The binder covers one face of a β-sheet in a DUF2690 domain-containing protein from Streptomyces, together with the loops along its edges. On this face, glycines and valines lie among tryptophans and tyrosines, with polar and charged residues nearby.

The target sequence is: MNPARVLKSLAAGAALTAAALAVPTATAAAAPADCSYSSVTRSNVELYGHVGYVELMYSSGCHSTEAHFHVDSSFLANHSGWNVTLWVGNGRKSDSNSQSVVVTTPYPNNTSYADYWSAPIGIYGQPTEQFVAGVTWTYNACHGEWGSGWHDYTNGYNYGDGGAYNYSQGCHG

The starting design, a helical minibinder of 63 residues, is: MKKVTKEEFYEGLWNVSQEIATPMYVLYNRLKENGRLEKITTLEDNKEILEELKEEVKEEKKK

Predicted structure:
Amino acid sequence: MNPARVLKSLAAGAALTAAALAVPTATAAAAPADCSYSSVTRSNVELYGHVGYVELMYSSGCHSTEAHFHVDSSFLANHSGWNVTLWVGNGRKSDSNSQSVVVTTPYPNNTSYADYWSAPIGIYGQPTEQFVAGVTWTYNACHGEWGSGWHDYTNGYNYGDGGAYNYSQGCHG
Amino acid sequence: MKKVTKEEFYEGLWNVSQEIATPMYVLYNRLKENGRLEKITTLEDNKEILEELKEEVKEEKKK
Repeated sequence: MNPARVLKSLAAGAALTAAALAVPTATAAAAPADCSYSSVTRSNVELYGHVGYVELMYSSGCHSTEAHFHVDSSFLANHSGWNVTLWVGNGRKSDSNSQSVVVTTPYPNNTSYADYWSAPIGIYGQPTEQFVAGVTWTYNACHGEWGSGWHDYTNGYNYGDGGAYNYSQGCHG
Repeated sequence: MKKVTKEEFYEGLWNVSQEIATPMYVLYNRLKENGRLEKITTLEDNKEILEELKEEVKEEKKK
């Protein structure tokens, strides 16, 4: 699903971009394209036992990506009041220090929402087409960070490194 | 010479991430891809390599 669909969408978008949008214009390039987002890759978030999942989202209509963090209803039933920041990283492989955060969206007010979204970021014009979504969170004595895993929009490849590193401290009571 | 624990490494990485506003996931993968992750075996290695990483990223952000 993700690799083939993303590659087809990017190829189609590239053709449209070459034909029309290469010309500098004063108008925002965000014509009223459909910014429907679909999941590209995700990881279960196991910070405080199972919490939910974090995922990288893609819109072929807007050529953009964003982070989404979902908190399962089972967690919400027994917990409330956490601070989170959603982020999108770029540049998985770096011989050149190209790895960076390209967008952050904080939710600092002891939230209890089921779903969190970063601001979106266009995939064109970034140093690489390799992106990762993640969530950084604090809740009571617990802090940590969890990522979706890296995805390469050039070829639609998921690196399978979602959740492999993941960190939490103080998350057991 | 004391080996660094996983907890000590990740707490150090968390501290760097908060100081320079860069997610741990990005920092971790940079260490991994640059072959530096495997060189962190002692507390001294941990401090030295994480400090180098911090300064690298801070310098990049000034551009």

All structures here are computed, and the effect of each replacement is inferred from the predicted interface rather than measured.

At the start, Tyr10, Glu11 and Trp14 of the binder's first helix gather around target Tyr167. Binder Pro23, in a loop, rests on target Trp87. The second helix begins with Met24 and Tyr25, whose backbones hydrogen-bond to target Glu145. Each candidate is built on the current lead, the best design so far, and compared with it.

E7Y, M24Y and Y28R together are predicted to strongly disfavor binding. In the lead, binder Met24 lies against target Glu145, Tyr165 and Tyr167, binder Tyr28 leans on that same Tyr165, and binder Glu7 only grazes target Gln169. The candidate has no reliable placement. A rigid ring may fit poorly where flexible methionine sat, but the three effects cannot be separated.

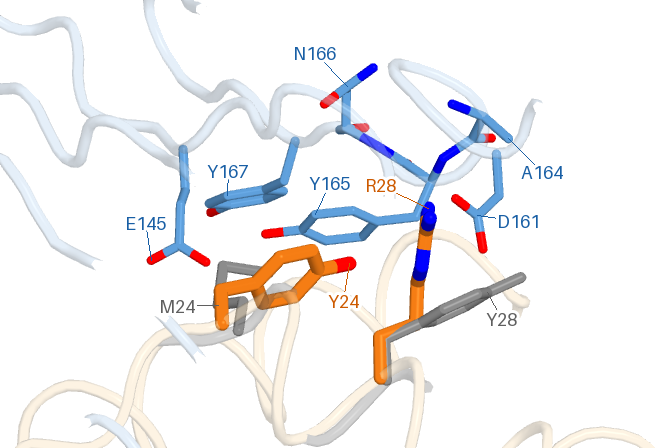
M24Y and Y28R overlaid on the lead's pose near target Glu145, Tyr165 and Tyr167, with old side chains gray, new ones orange and target residues blue. Here and below, any dashes link polar atoms that lie close in one sampled model; the discussion ignores those that don't recur across predictions.

Grafting E7D, E11S, Q18V and E60F onto the current lead greatly loosens its modelled grip. Of the four original residues, only Glu11 makes a definite contact, a hydrogen bond to target Tyr167. Serine may be too short to keep it, although there is no dependable complex in which to check.

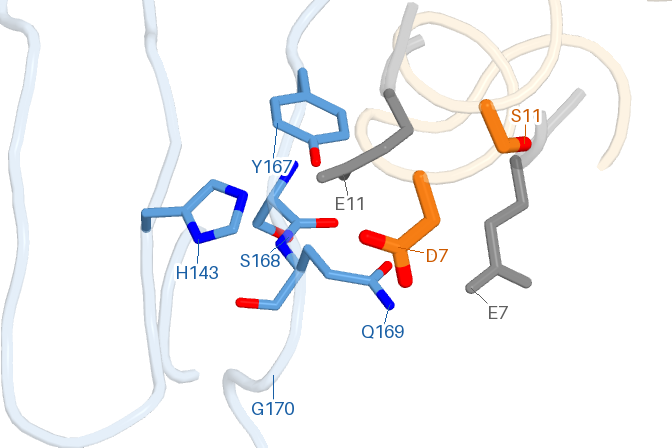
E11S and E7D on the lead's pose, beside target His143, Tyr167 and Gln169.

The candidate with E11A, Y25N and Y28M is a much weaker predicted hit than the lead. Binder Tyr25 spreads across target Trp87, Val132, Trp150 and Tyr165, a surface that a small, polar asparagine would struggle to cover. Alanine also gives up the hydrogen bond to target Tyr167, so the loss may have several sources.

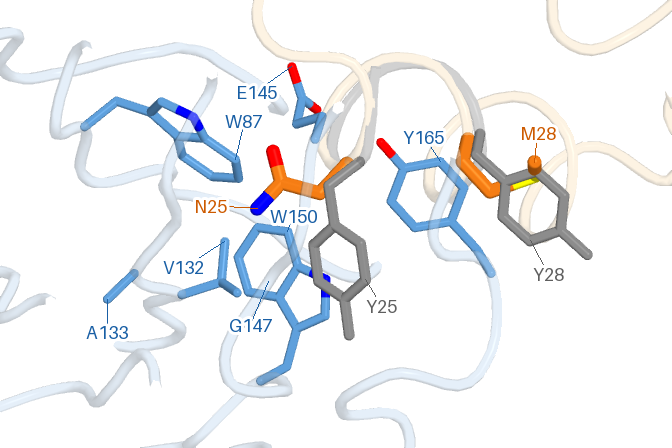
Y25N and Y28M on the lead's pose, among target Trp87, Val132, Trp150 and Tyr165.

The combination of E7T, Q18P and Y25L is expected to be very detrimental to binding. Binder Glu7 and Gln18 hardly reach the target, but proline lacks a backbone amide hydrogen and could distort the first helix. Leucine cannot reproduce the hydrogen bonds from binder Tyr25 to the backbone of target Gly149 and Asp161. With the docking uncertain, either explanation remains open.

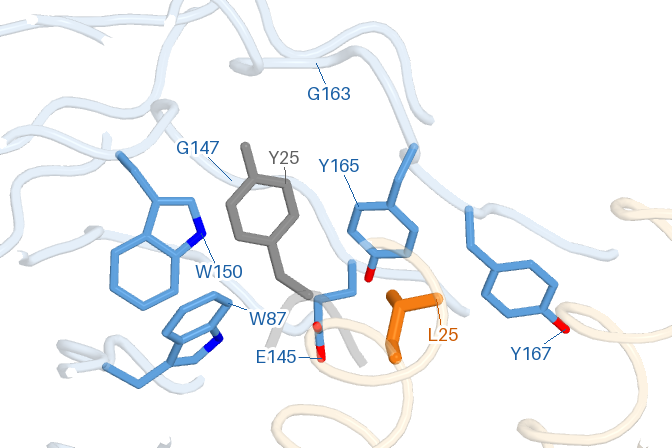
Y25L on the lead's pose, with target Trp87, Glu145, Trp150 and Tyr165.

Should E11W be made alone, recognition of the target is predicted to deteriorate. A bulky indole takes the place of the carboxylate that hydrogen-bonds to target Tyr167. Aromatic stacking might seem a fair exchange, but no convincing bound arrangement emerges, which suggests that the polar contact is useful.

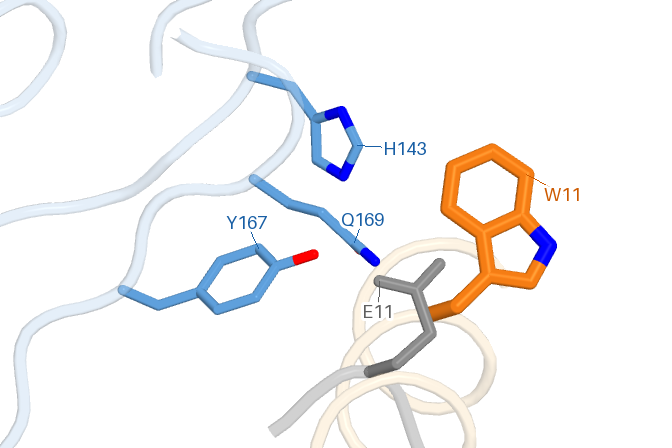
E11W beside target His143, Tyr167 and Gln169.

N29Y, in the binder's second helix, strongly disfavors binding in the model. Asn29 only brushes target Gln99, Trp150 and Asp161, and the tyrosine version finds no settled position on the target. A light contact need not mean that there is room for a large ring.

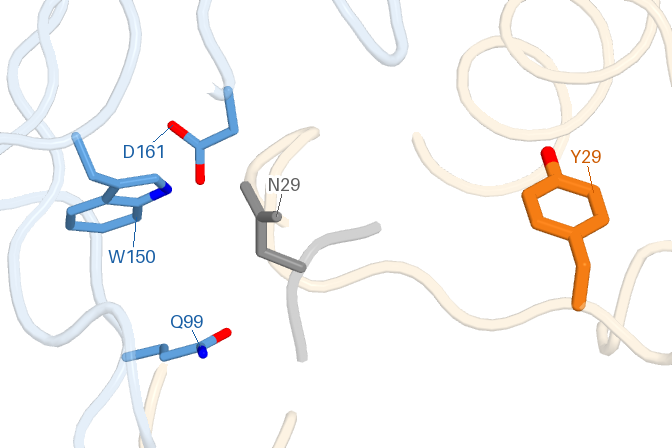
N29Y on the lead's pose, near target Gln99, Trp150 and Asp161.

Adding Y25F, Y28L, E33N and N34K to the lead loosens its predicted grip. Phenylalanine keeps the ring at binder position 25 but drops the hydroxyl that reaches the target backbone. Also replaced are the binder's Tyr28 and Glu33, which lie against target Tyr165 and Lys93 respectively, and its Asn34, which has no regular partner. The new contacts are too uncertain to assign blame.

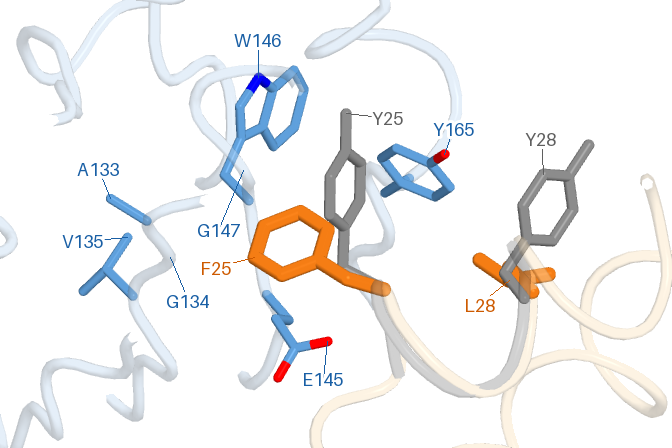
Y25F and Y28L with target Glu145, Gly147 and Tyr165.

With E11R, the binder is a weaker computed hit than the lead. Arginine reverses the charge and lengthens the side chain facing target Tyr167, and the complex becomes poorly defined. Taken with E11W, this suggests that glutamate's size or its ability to accept a hydrogen bond suits the spot.

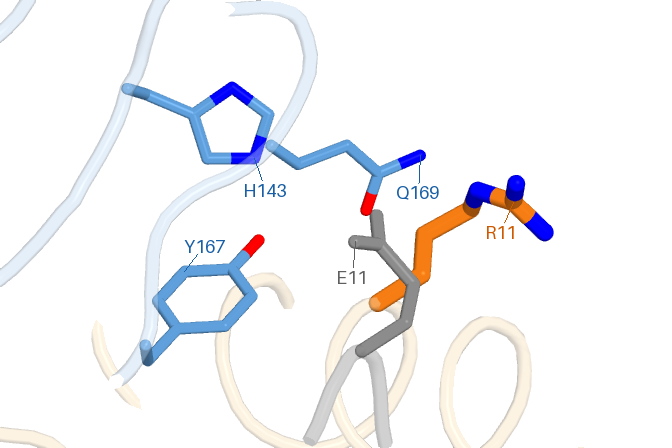
E11R beside target His143, Tyr167 and Gln169.

Y25I, N29H and R30K are predicted to be highly detrimental as a set. Isoleucine, branched close to the backbone, would probably cover the sheet differently from binder Tyr25. Histidine puts a ring at position 29, and lysine may lose the hydrogen bond from binder Arg30 to the backbone of target Gln99. No trustworthy pose distinguishes these possibilities.

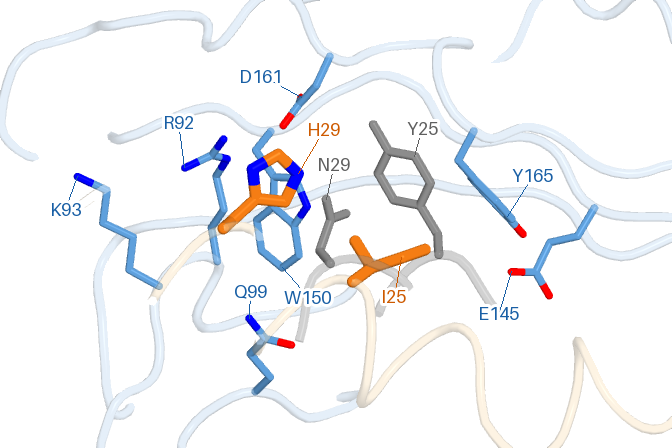
Y25I and N29H on the lead's pose, near target Gln99, Glu145, Trp150 and Tyr165.

If V26F is made, predicted recognition improves greatly. In the second helix, binder Val26 rests only on target Gln99, whereas Phe26 reaches target Trp87, Gly89, Val102, Val132 and Trp150. Glycine has no side chain, so it probably leaves a hollow among these hydrophobic neighbors that a phenyl ring can fill. Binder Asn29 also gains a hydrogen bond to the backbone of target Gly91 and settles against target Arg92. This candidate becomes the current lead.

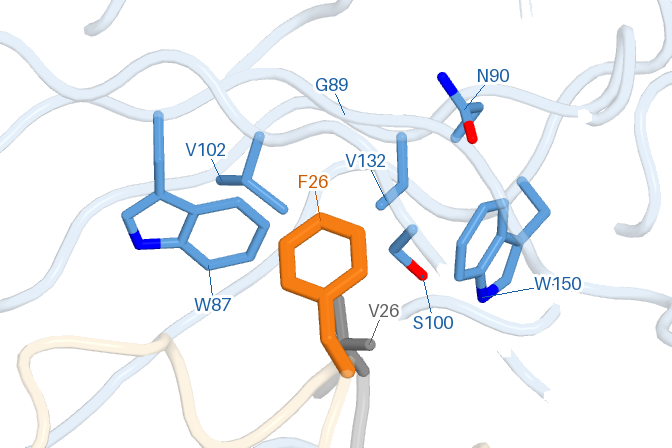
V26F among target Trp87, Gly89, Val102, Val132 and Trp150.

E11D, P23V, N29Y and R30K within the binding region are computed to strongly disfavor binding. In the lead, binder Pro23 sits on target Trp87 and Val102, while binder Asn29 hydrogen-bonds to the backbone of target Gly91 and Arg92. Binder Arg30 bonds to the backbone of target Ser98, and binder Glu11 now only skims target Tyr167. The candidate cannot be placed securely. N29Y is a plausible contributor, having hurt on its own earlier.

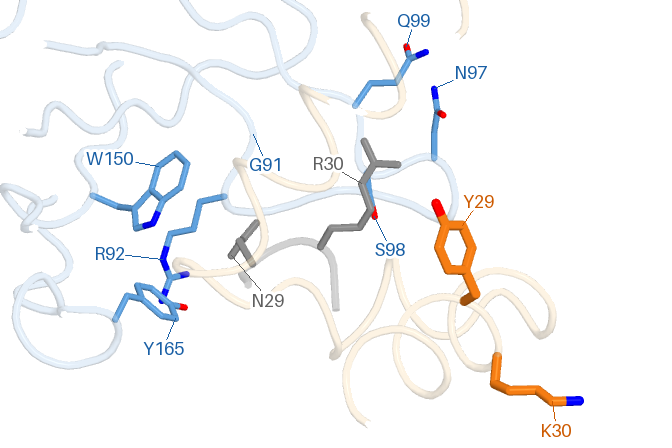
N29Y and R30K on the lead's pose, beside target Gly91, Arg92 and Ser98.

Grafting Y25S, F26Q and R30S onto the lead sharply loosens its expected grip. Two adjacent binder rings that cover target Trp87 and Val132 give way to smaller polar groups, and the arginine that reaches target Ser98 goes too. Lost hydrophobic burial is a reasonable inference, though no clear pose confirms it.

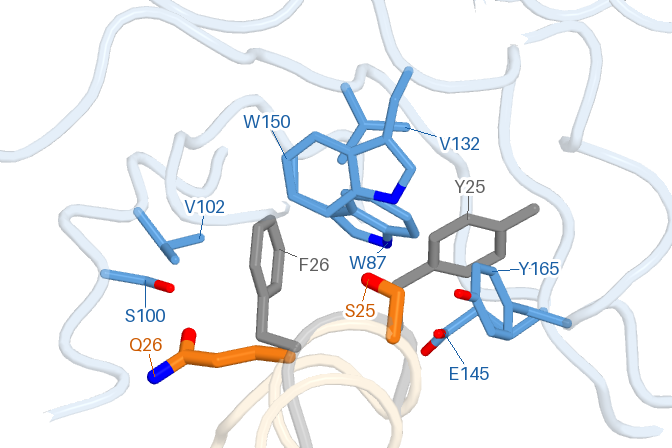
Y25S and F26Q on the lead's pose, with target Trp87, Val102, Val132 and Trp150.

The candidate carrying Q18R, Y25E, Y28K and E52I is a far weaker predicted hit. Binder Arg18 gains a hydrogen bond to target Thr136, but binder Glu25 retains only target Tyr165, which the new Lys28 scarcely reaches. Position 52, in the third helix, stays out of contact. The binder shifts, so that its Pro23 and Phe26 leave target Val102 and its Asn29 loses target Gly91. The new bond apparently does not compensate for the disturbed center.

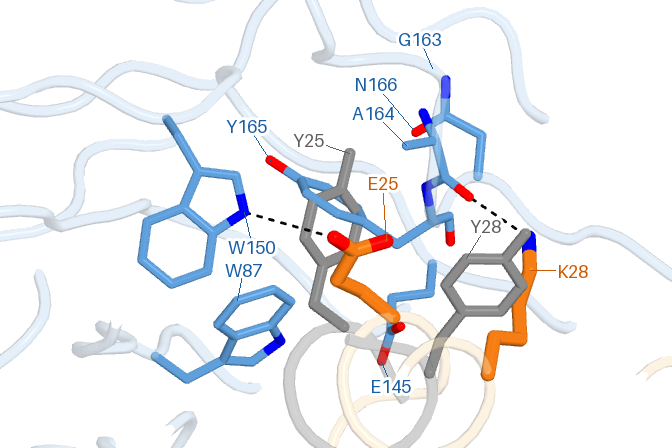
Y25E and Y28K near target Trp87, Trp150 and Tyr165.

Y28G alone is expected to be very detrimental relative to the current lead. It removes the ring lying against target Tyr165 and puts a flexible residue into the second helix. Either could matter in this sequence, and the binder's position is too uncertain to say which.

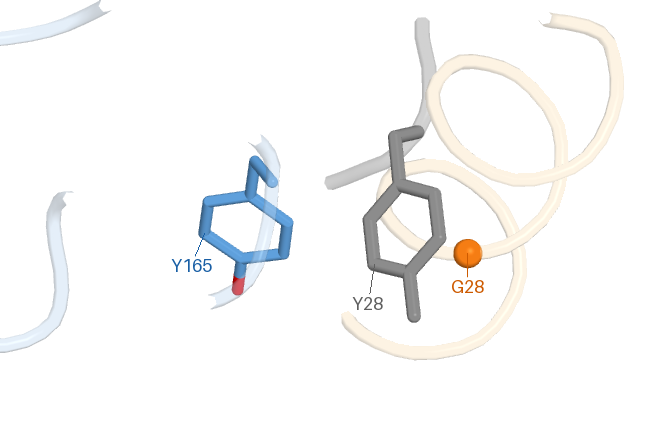
Y28G on the lead's pose, next to target Tyr165.

Should A21G, Y25E and E33Q be made, modelled recognition improves. This time binder Glu25 lies against target Trp87, Trp150 and Tyr165, hydrogen-bonding to Trp150 and to the backbone of target Ala164. Binder Gln33 bonds to the backbone of target Arg92, which the glutamate only grazed. In the binder's loop, Gly21 brushes target Thr104 where alanine had no steady contact, and Pro23 now rests on that threonine too.

No single replacement can take the credit, and the contrast with the earlier Y25E candidate suggests that glutamate's fit depends on the accompanying changes. All three are carried into the new lead.

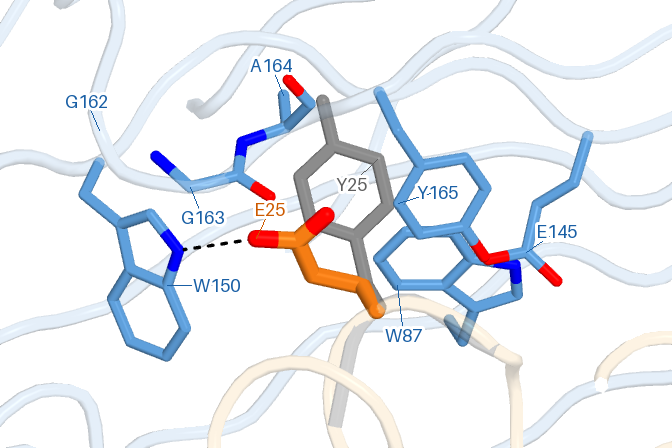
Y25E among target Trp87, Trp150, Ala164 and Tyr165.

F26H is predicted to strongly disfavor binding. Binder Phe26 is surrounded by target Trp87, Gly89, Ser100, Val102, Val132 and Trp150, and with histidine there is no well-defined complex. Histidine is aromatic but smaller and more polar, while the original valine is hydrophobic but short. The site therefore seems to need both reach and a nonpolar surface.

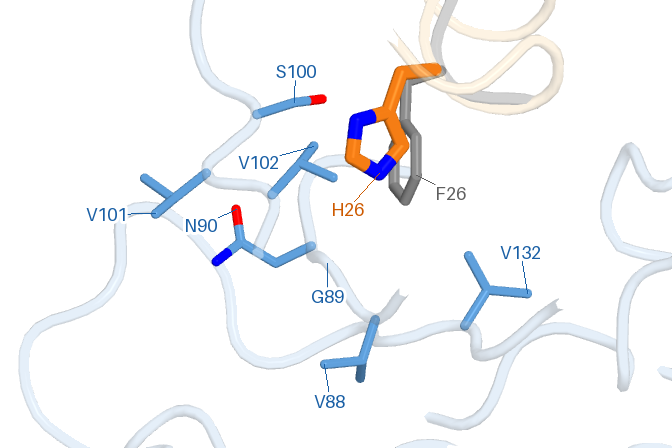
F26H on the lead's pose, near target Gly89, Ser100, Val102 and Val132.

Adding E25M, Y28G, L43K and V57I to the current lead improves its predicted grip. Binder Met25 gives up glutamate's side-chain hydrogen bonds and lies against target Trp87, Val132, Trp150 and Gly162, keeping the backbone bond to target Glu145. Binder Tyr28 rests on target Gly163 in the lead, whereas Gly28 makes a backbone hydrogen bond to target Tyr165. Binder Leu13 now meets that tyrosine as well, and binder Tyr10 bonds to the backbone of target Ala164, although binder Pro23 loses target Thr104. Positions 43 and 57, in the third helix, make no lasting contact before or after.

Removing the ring at position 28 may let the target's loop come closer. Since Y28G alone did badly on an earlier lead, any such benefit presumably depends on the surrounding sequence. All four replacements are kept.

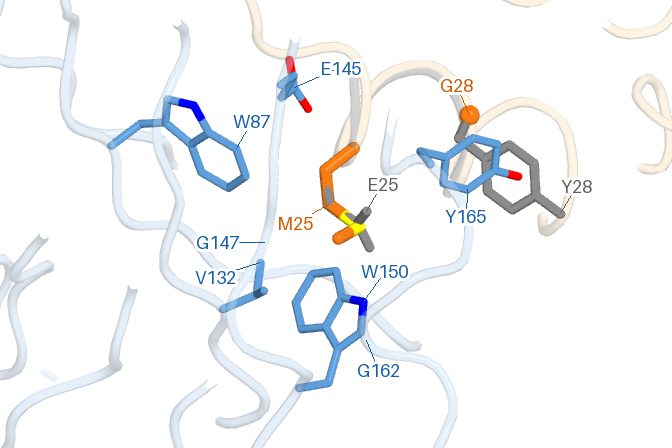
E25M and Y28G with target Trp87, Val132, Trp150 and Tyr165.

This candidate is the best design overall, with a confidently modelled interface and far better predicted binding than the start. It carries A21G, Y25M, V26F, Y28G, E33Q, L43K and V57I.

Its sequence is: MKKVTKEEFYEGLWNVSQEIGTPMMFLGNRLKQNGRLEKITTKEDNKEILEELKEEIKEEKKK

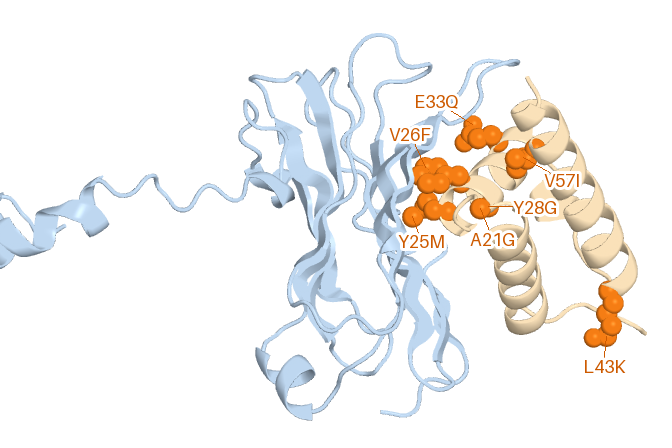
The whole final complex, with the target pale blue, the binder pale orange and side chains that differ from the start as orange spheres.

The predictions most clearly favor a large nonpolar ring at binder position 26, over target Gly89 and between target Trp87 and Trp150. Next to it, position 25 can be tyrosine, glutamate or methionine in the right setting. In every lead it covers target Trp87 and, like binder Met24, hydrogen-bonds through its backbone to target Glu145. Binder Pro23 extends this patch, while the binder's Tyr10, Leu13, Trp14 and Met24 supply hydrophobic surface around target Tyr165 and Tyr167.

At the edges, the favored design uses polar side chains, with binder Asn29 and Gln33 bonding to the backbone of the target's Gly91–Arg92 loop and binder Glu11 beside target Tyr167. The predictions argue against histidine or a short side chain at binder position 26, tyrosine at 29, and tryptophan or arginine at 11. Small polar residues at 25 appear only in losing combinations, and glycine at 28 is supported only in the combination that includes Met25.